The target is Protein TonB from Enterobacterales.

Target sequence: MVKSLLFWAVLLITACSNQTNNQNSAIPKQLIVTAPAYPAYAAANRITGYVKFDYDVGADGKVSEMRIIDSKPRFLFEDAVVKAVSQWRFENNKPYHGLHKSVFFRINYDPGMNKITKVLR

Starting minibinder sequence: SEEEEVELLYRLLVEYLERQGDEYFLRELRRMRREGRASKEAYRRLVERILAANPSAGFRAETDGEPKGQ

Predicted structure:
């Protein structure tokens, strides 16, 4: 018991020295990619935009932290992106800090709906 | 004029919903018109409901590809 605690303390010190960067680690492979839902209000009003963010992947293969860098317009698309990112999964045991992703909310072409939303605008 | 826009929206919505085969929203649209609830804002709310029920209807969120390191 006591020997195990001392070994853990030493290992923790060594691990702490390695945590400040990604250590030549490969970028973890993304296993589940959930796309954000296009908010219905934004689609009906032809509002496009983007959310740009950094994120970290933990050893459990989940996003451990997300940092929104920029979004346009503000307060419209962020929640959809946060919800999607919470469902993302990566390879286990490949923690990685400082990944970057952009999500763009664009109009996909449908002539009928495009005409309708242009009049609504 | 707003009246012209409301008439145009009705025609475009009928055309769209008929092409999609969406009988539920066609009935809603026709009911709104019969009941005198045909306004630009009412049609905006109807479109929001149509898009919520059919999330792939012409609008998509796209990511920029594979994850990137800094």
């Amino acid at each position: 018991m006591v020997k195990s605690l001392l070994f853990w303390a030493v290992l923790l010190i060594t691990a702490c020295s390695n945590q400040t960067n990604n250590q030549n680690s490969a970028i973890p492979k993304q296993l589940i990619v959930t796309a954000p839902a296009y908010p219905a209000y934004a689609a009906a009003n032809r509002i496009t935009g983007y959310v740009k963010f950094d994120y970290d992947v933990g050893a459990d293969g989940k996003v451990s932290e997300m940092r929104i860098i920029d979004s346009k317009p503000r307060f419209l698309f962020e929640d959809a992106v946060v919800k999607a990112v919470s469902q993302w999964r990566f390879e286990n045991n490949k923690p990685y800090h400082g990944l970057h992703k952009s999500v763009f909310f664009r109009i996909n072409y449908d002539p009928g709906m495009n005409k309708i939303t242009k009049v609504l605008r | 004029s707003e009246e012209e826009e409301v008439e145009l929206l009705y025609r475009l919505l009928v055309e769209y919903l008929e092409r999609q085969g969406d009988e539920y929203f066609l009935r809603e649209l026709r009911r709104m018109r019969r009941e005198g609830r045909a306004s630009k804002e009412a049609y905006r709310r109807l479109v929001e409901r149509i898009l919520a029920a059919n999330p792939s209807a012409g609008f998509r969120a796209e990511t920029d590809g594979e994850p990137k390191g800094q």

All structures and binding outcomes here are predictions drawn from modeled target–binder complexes, not measurements.

The first candidate carries Phe59Pro, in the binder's strand, and ranks better than the starting design. Phe59 lies against target Tyr38, Ala43, Ile107 and Thr117. Proline keeps Tyr38 and Ala43 and trades the others for Tyr109, while binder Gly58 loses its backbone hydrogen bond to target Asn108. A compact, rigid ring may suit this nonpolar patch and steady the start of the strand. This candidate becomes the parent sequence.

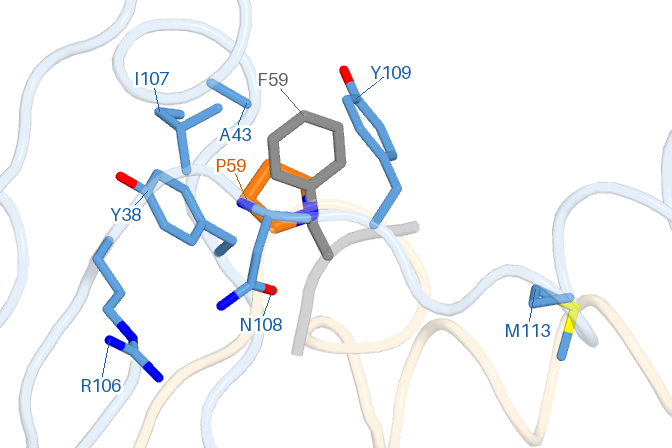
Phe59Pro near target Tyr38, Ala43, Ile107 and Tyr109, with the old side chain gray, the new one orange and target residues blue. Each close-up shows one of several predicted models, with close polar atoms joined by dashes; a bond that most other predictions lack is treated as absent in the text.

Arg60His, the next position along the strand, underperforms the parent sequence in silico. The backbone of Arg60 hydrogen-bonds to target Asn108, whereas histidine pairs its backbone with target Arg106 and rests against that residue. Binder Ser56 takes over the bond to Asn108, and binder Asp64 gains contact with target Phe104 but loses a hydrogen bond to the backbone of target Ser102. These exchanges do not clearly explain the decline, and the mutation is set aside.

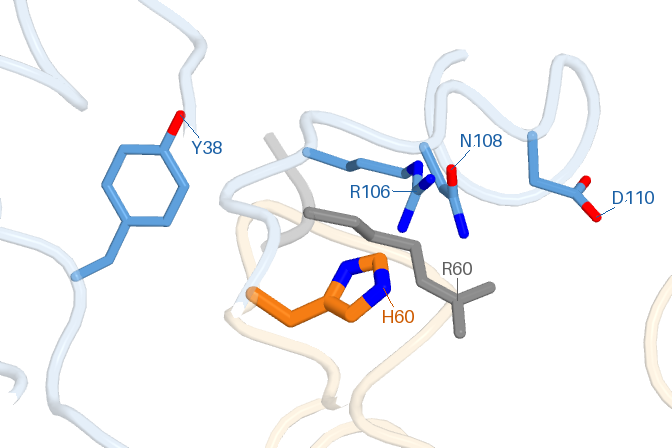
Arg60His with target Tyr38, Arg106, Asn108 and Asp110.

Val47Ile, in the binder's third helix, is predicted to diminish binding. Valine touches target Leu120; isoleucine also reaches Met113 and Ile116, and the binder shifts on the target. The extra methyl group may push the helices out of a better fit, despite the wider contact. Val47 stays.

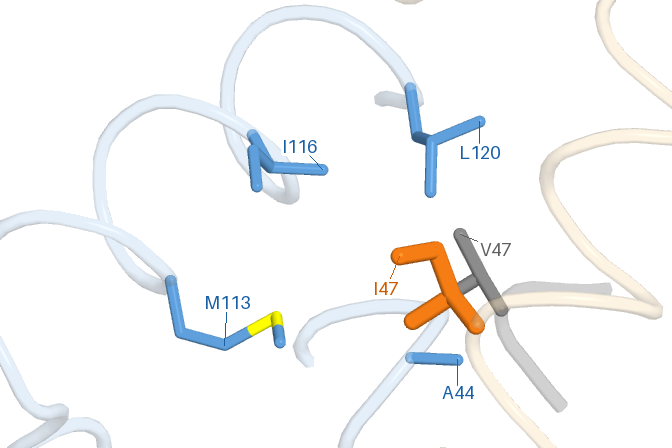
Val47Ile with target Met113, Ile116 and Leu120, the old binder superimposed on the new pose.

The pair Leu51Phe/Arg60His outperforms the parent sequence in silico. In the third helix, Phe51 meets target Met113 as leucine did, now with an aromatic face that can pair well with methionine sulfur. His60 again pairs with target Arg106, and binder Ser56 bonds to target Asn108. Since Arg60His alone ranks worse, Phe51 appears to tip the balance, at least alongside histidine. Both mutations enter the parent sequence.

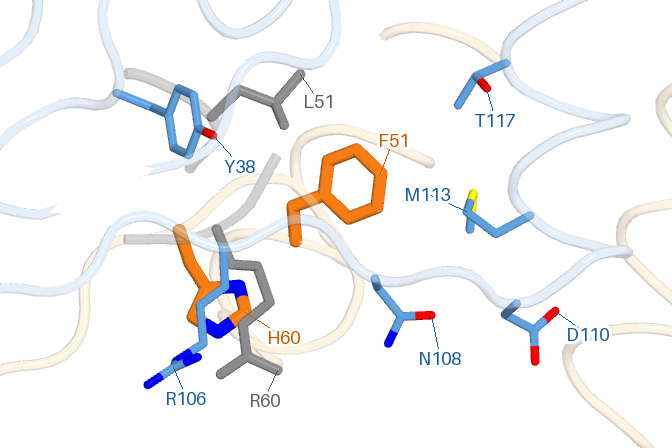
Leu51Phe/Arg60His with target Arg106, Asn108, Met113 and Thr117.

With Phe51Tyr, the candidate is expected to be a much weaker binder. The ring still touches target Met113, but its added hydroxyl may be costly to bury there. The first helix also changes its contacts: Leu8 reaches target Val119 and Tyr16 gains a hydrogen bond to target Asp110 and contact with Gly112, while Arg19 loses its salt bridge to Asp110. Phe51 is retained.

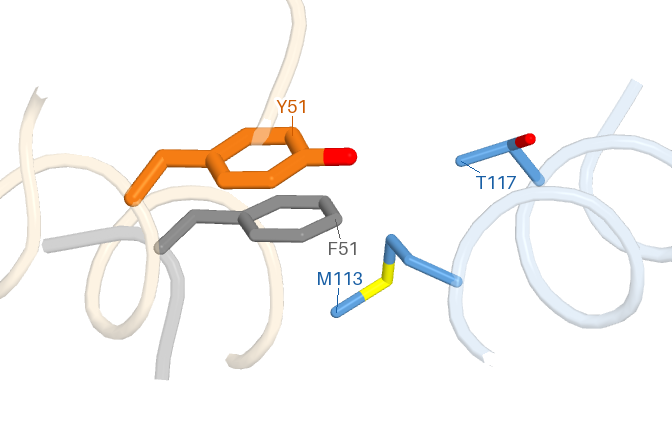
Phe51Tyr beside target Met113 and Thr117.

Leu12Ile, in the first helix, ranks far worse than the parent sequence. Leu12 sits against target Lys115 and Ile116, and with isoleucine the binder cannot be placed reliably. The two residues are equal in size, so shape is the likely issue: isoleucine branches close to the backbone and is less at home in a helix. The mutation is discarded.

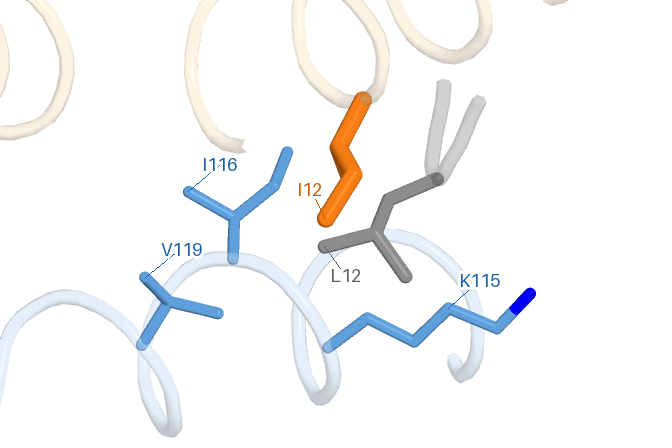
Leu12Ile with target Lys115, Ile116 and Val119.

Leu13Trp leaves predicted binding essentially unchanged. Tryptophan keeps leucine's contact with target Ile116 and extends to Met113. Binder Tyr16 gains contact with target Gly112, and binder Gln20 and His60 form hydrogen bonds to target Asp110 and the Arg106 backbone, respectively, but binder Val47 leaves target Leu120. There seems to be room for a large ring here, with gains and losses canceling. The parent sequence keeps Leu13.

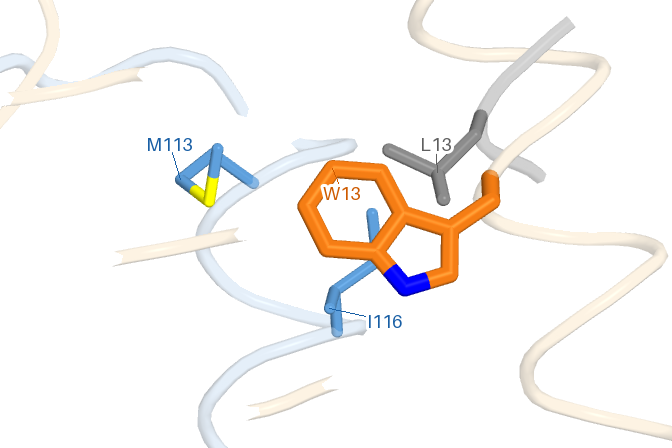
Leu13Trp beside target Met113 and Ile116.

Leu12Gly/Leu13Val is computed to be strongly unfavorable. Both leucines cover target Ile116, with Leu12 also meeting Lys115, and the candidate has no trustworthy binding arrangement. Glycine removes a side chain and tends to loosen a helix, while valine shortens its neighbor's reach. Either could contribute, and neither is kept.

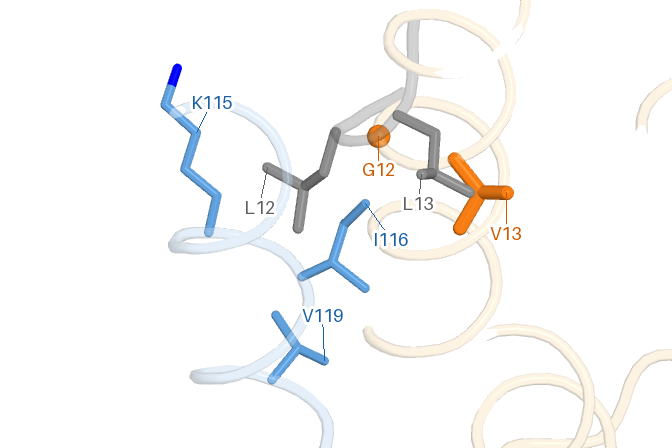
Leu12Gly/Leu13Val with target Lys115, Ile116 and Val119.

Arg19His, farther along the first helix, ranks worse. Arg19 forms a salt bridge with target Asp110, whereas the shorter, mostly neutral histidine makes no consistent contact with the target. Binder Leu8 and Tyr16 pick up target Val119 and Gly112, respectively, but this apparently does not repay the lost charge pair. Arg19 remains.

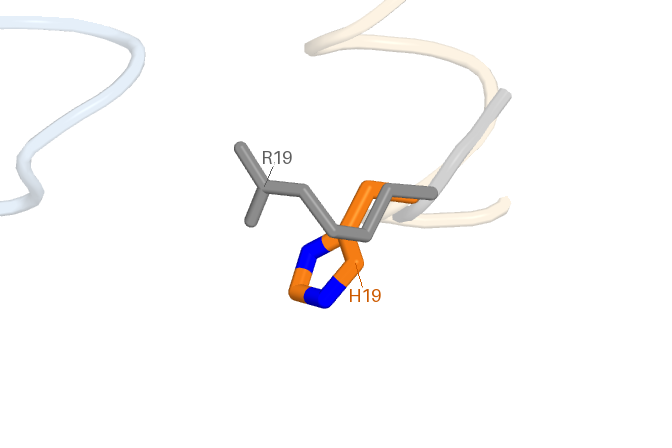
Arg19His, with the old binder superimposed on the new pose and no target residue near enough to draw.

The candidate bearing Leu13Val/Tyr43Ile underperforms by a wide margin in silico. In the parent sequence, Leu13 contacts target Ile116, and Tyr43, in the third helix, only grazes target Leu120. The modeled placement is now too uncertain to read contacts from. Two smaller, β-branched residues may disturb the binder's helices, though their effects cannot be separated. Both are dropped.

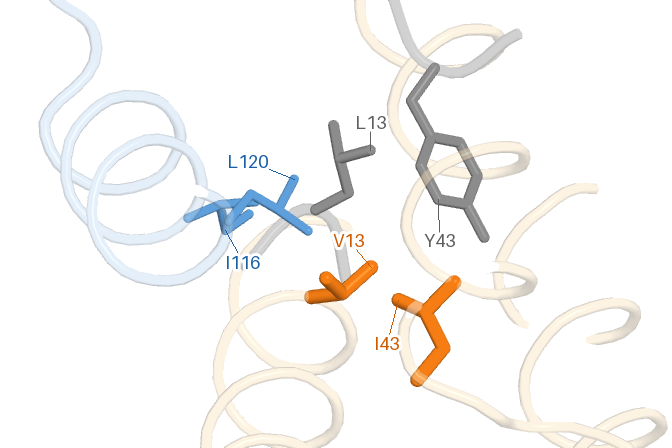
Leu13Val/Tyr43Ile with target Ile116 and Leu120.

Thr63Val, in the binder's strand, is predicted to boost binding. Threonine only brushes target Lys101, Ser102 and Val103, while valine settles against target Val33, Trp88 and Lys101. Swapping a hydroxyl for a methyl preserves the branched shape that strands favor and probably suits this largely nonpolar pocket better. Val63 joins the parent sequence.

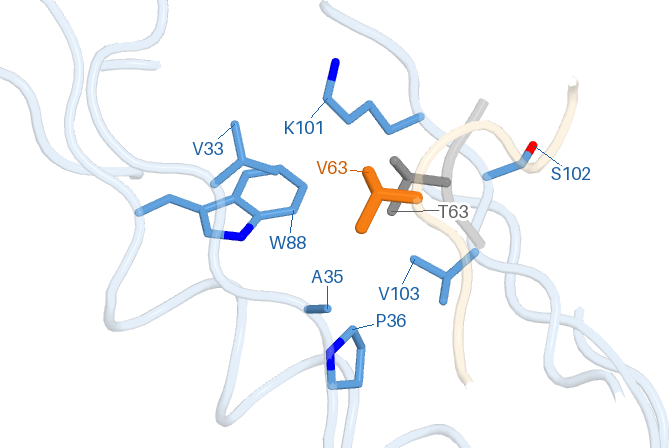
Thr63Val among target Val33, Trp88, Lys101 and Val103.

His60Arg restores the starting residue and ranks worse than the parent sequence. Both residues pair their backbone with target Arg106, but only histidine adds close side-chain contact, and arginine brings a positive charge near another. That may explain the preference here, but it cannot be a general rule, because arginine ranks better before Phe51 and Val63 are present. The position appears to depend on its context. His60 is kept.

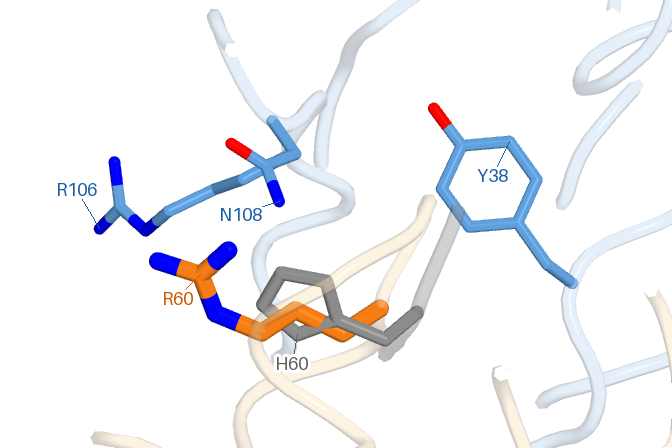
His60Arg with target Tyr38, Arg106 and Asn108.

For Leu9Tyr, in the first helix, the prediction is a sharp fall in binding. Leu9 nestles among target Ile116, Val119 and Leu120, and tyrosine leaves the complex without a dependable model. A long, rigid ring with a polar tip probably fits this aliphatic cluster poorly. Leu9 stays.

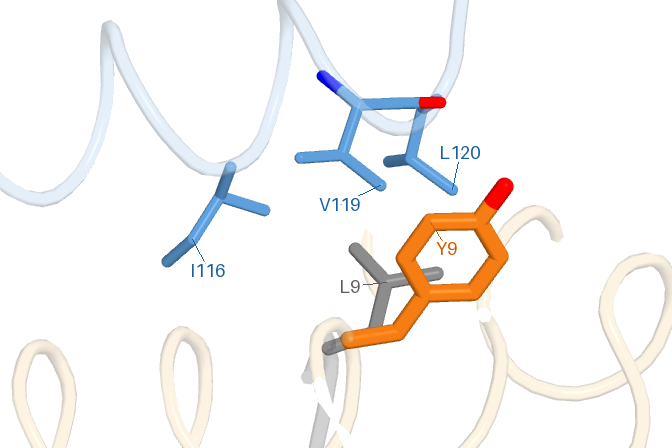
Leu9Tyr with target Ile116, Val119 and Leu120, the variant superimposed on the earlier design's pose.

Tyr16Ile/Asp64Arg ranks far worse. In the first helix, Ile16 preserves tyrosine's contacts with target Asp110, Met113 and Ile116 and adds Gly112. In the loop after the strand, Arg64 keeps the backbone pairing with target Ser102 and touches Phe104, but it forfeits aspartate's salt bridge to target Lys101 and sits near the like-charged Arg106. Binder Glu66 gains contact with target His100. The charge reversal is a plausible cause, although losing the aromatic ring may matter too. Neither mutation advances.

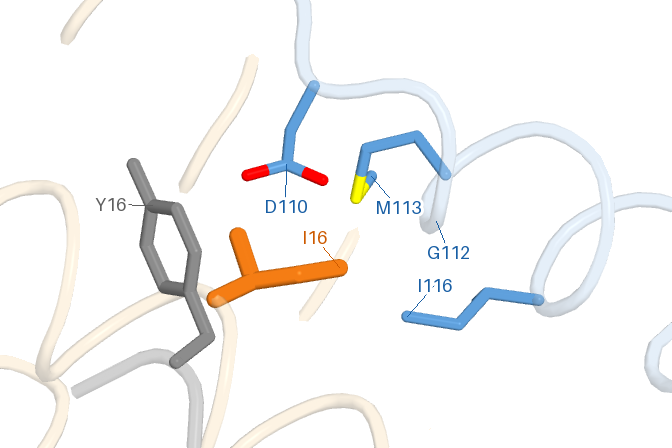
Tyr16Ile with target Asp110, Gly112, Met113 and Ile116, the old binder superimposed on the new pose.

Tyr16Ile/Ala61Tyr is expected to give a far weaker binder. Tyr16 lies over target Asp110, Met113 and Ile116, and the methyl of Ala61, in the strand, tucks against target Pro36 and Phe105. With both replaced, no convincing docking emerges. Tyrosine may be too bulky for the alanine site, but Tyr16Ile, never tried alone, could share the blame. The parent sequence is unchanged.

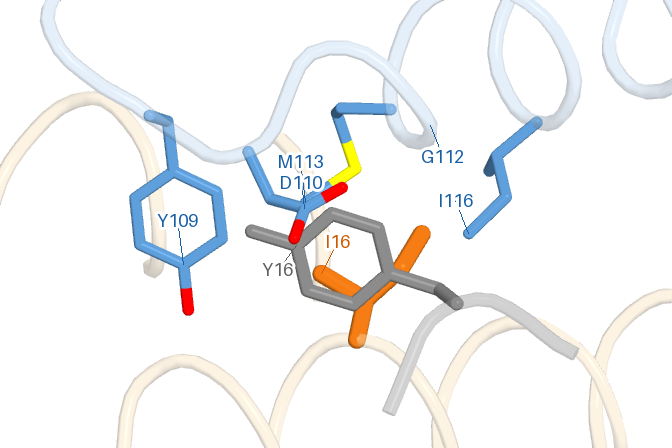
Tyr16Ile with target Tyr109, Asp110, Met113 and Ile116.

In silico, Leu9His/Ala61Ser greatly underperforms the parent sequence. Leu9 faces target Ile116, Val119 and Leu120, and Ala61 faces target Pro36 and Phe105; the candidate's position on the target is unresolved. Each mutation puts a polar group on a nonpolar surface, so either or both may be responsible. The pair is not carried forward.

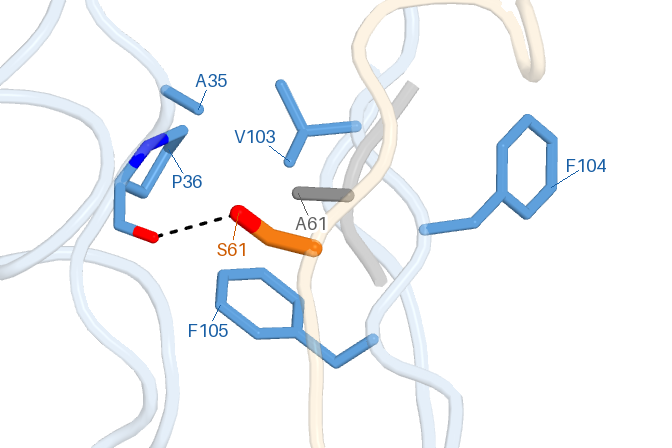
Ala61Ser with target Pro36, Val103 and Phe105.

Ala57Val, in the loop leading into the strand, is computed to be highly unfavorable. Alanine lightly touches target Asn108 and Met113, and valine only Asn108. Binder Leu8 gains contact with target Val119, and binder Gly58 regains its backbone bond to Asn108. The contacts do not account for so large a drop; a branched residue may strain the loop. Ala57 is retained.

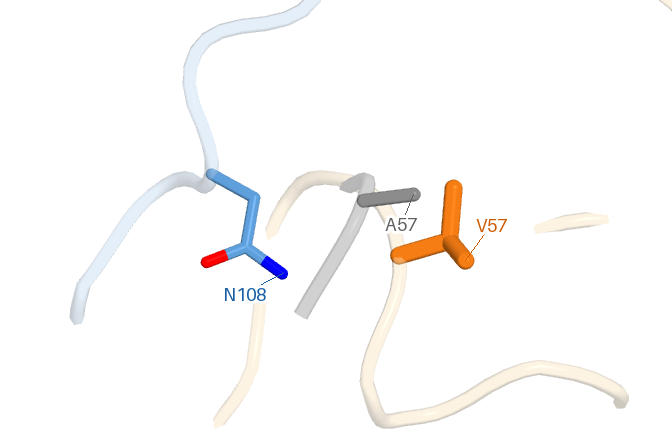
Ala57Val beside target Asn108.

Phe51His is predicted to diminish binding greatly. Histidine still meets target Met113, binder Val47 now touches it too, and binder His60 adds a hydrogen bond to the backbone of target Arg106. As with tyrosine at this position, the contact survives but the ring carries polar atoms, which suggests that the site prefers a purely nonpolar side chain. Phe51 stays.

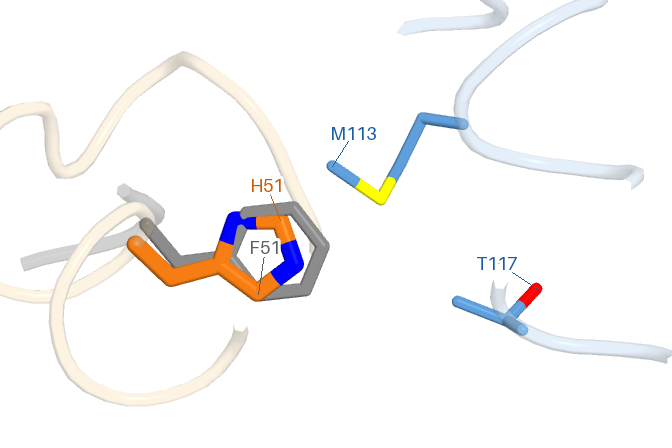
Phe51His beside target Met113 and Thr117.

The best design overall carries Leu51Phe/Phe59Pro/Arg60His/Thr63Val. It ranks far better than the starting design, and its interface is predicted with confidence.

Final sequence: SEEEEVELLYRLLVEYLERQGDEYFLRELRRMRREGRASKEAYRRLVERIFAANPSAGPHAEVDGEPKGQ

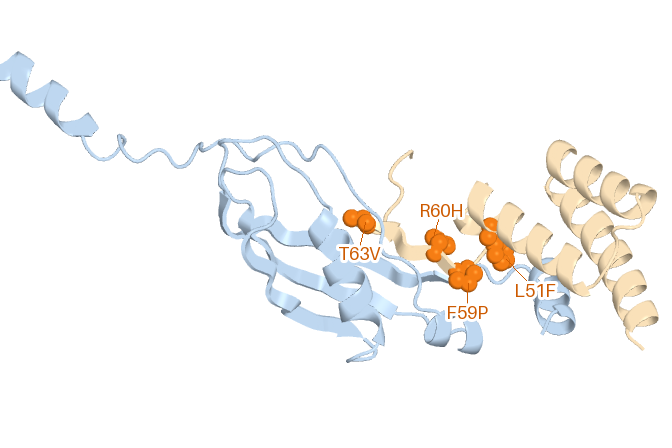
The final complex, with the target pale blue, the binder pale orange and side chains that differ from the start shown as orange spheres.

The predictions favor a binder that grips two parts of TonB. One is the target helix bearing Met113, Ile116, Val119 and Leu120. Against it, the binder does best with leucine at 9 and 12, valine at 47 and phenylalanine at 51, while position 13 accepts leucine or tryptophan. Tyr16 covers the same helix, and Arg19 supplies a long, positive side chain for target Asp110. Binder Lys40 and Arg44 hydrogen-bond to the backbone of target Val119 and Leu120, though neither is varied here.

The other is the edge of the target strand from Lys101 to Ile107, which pairs with the binder's backbone at 60, 62 and 64. Here the models favor compact nonpolar residues in between: Pro59 by target Tyr38 and Ala43, Ala61 by Pro36 and Phe105, and Val63 by Val33 and Trp88. Acidic binder residues Glu62 and Asp64 complement target Arg106 and Lys101, and histidine is preferred at 60 once Phe51 and Val63 are present.

The predictions argue against polar rings at binder positions 9 and 51, β-branching at 12 and 57, extra bulk at 47 and loss of the charge at 19. Replacing Tyr16, shrinking Leu13, enlarging Ala61 or making it polar, and reversing the charge at 64 also look unfavorable, but only on the evidence of paired mutations. Throughout, matching shape and polarity appears to count for more than adding contacts.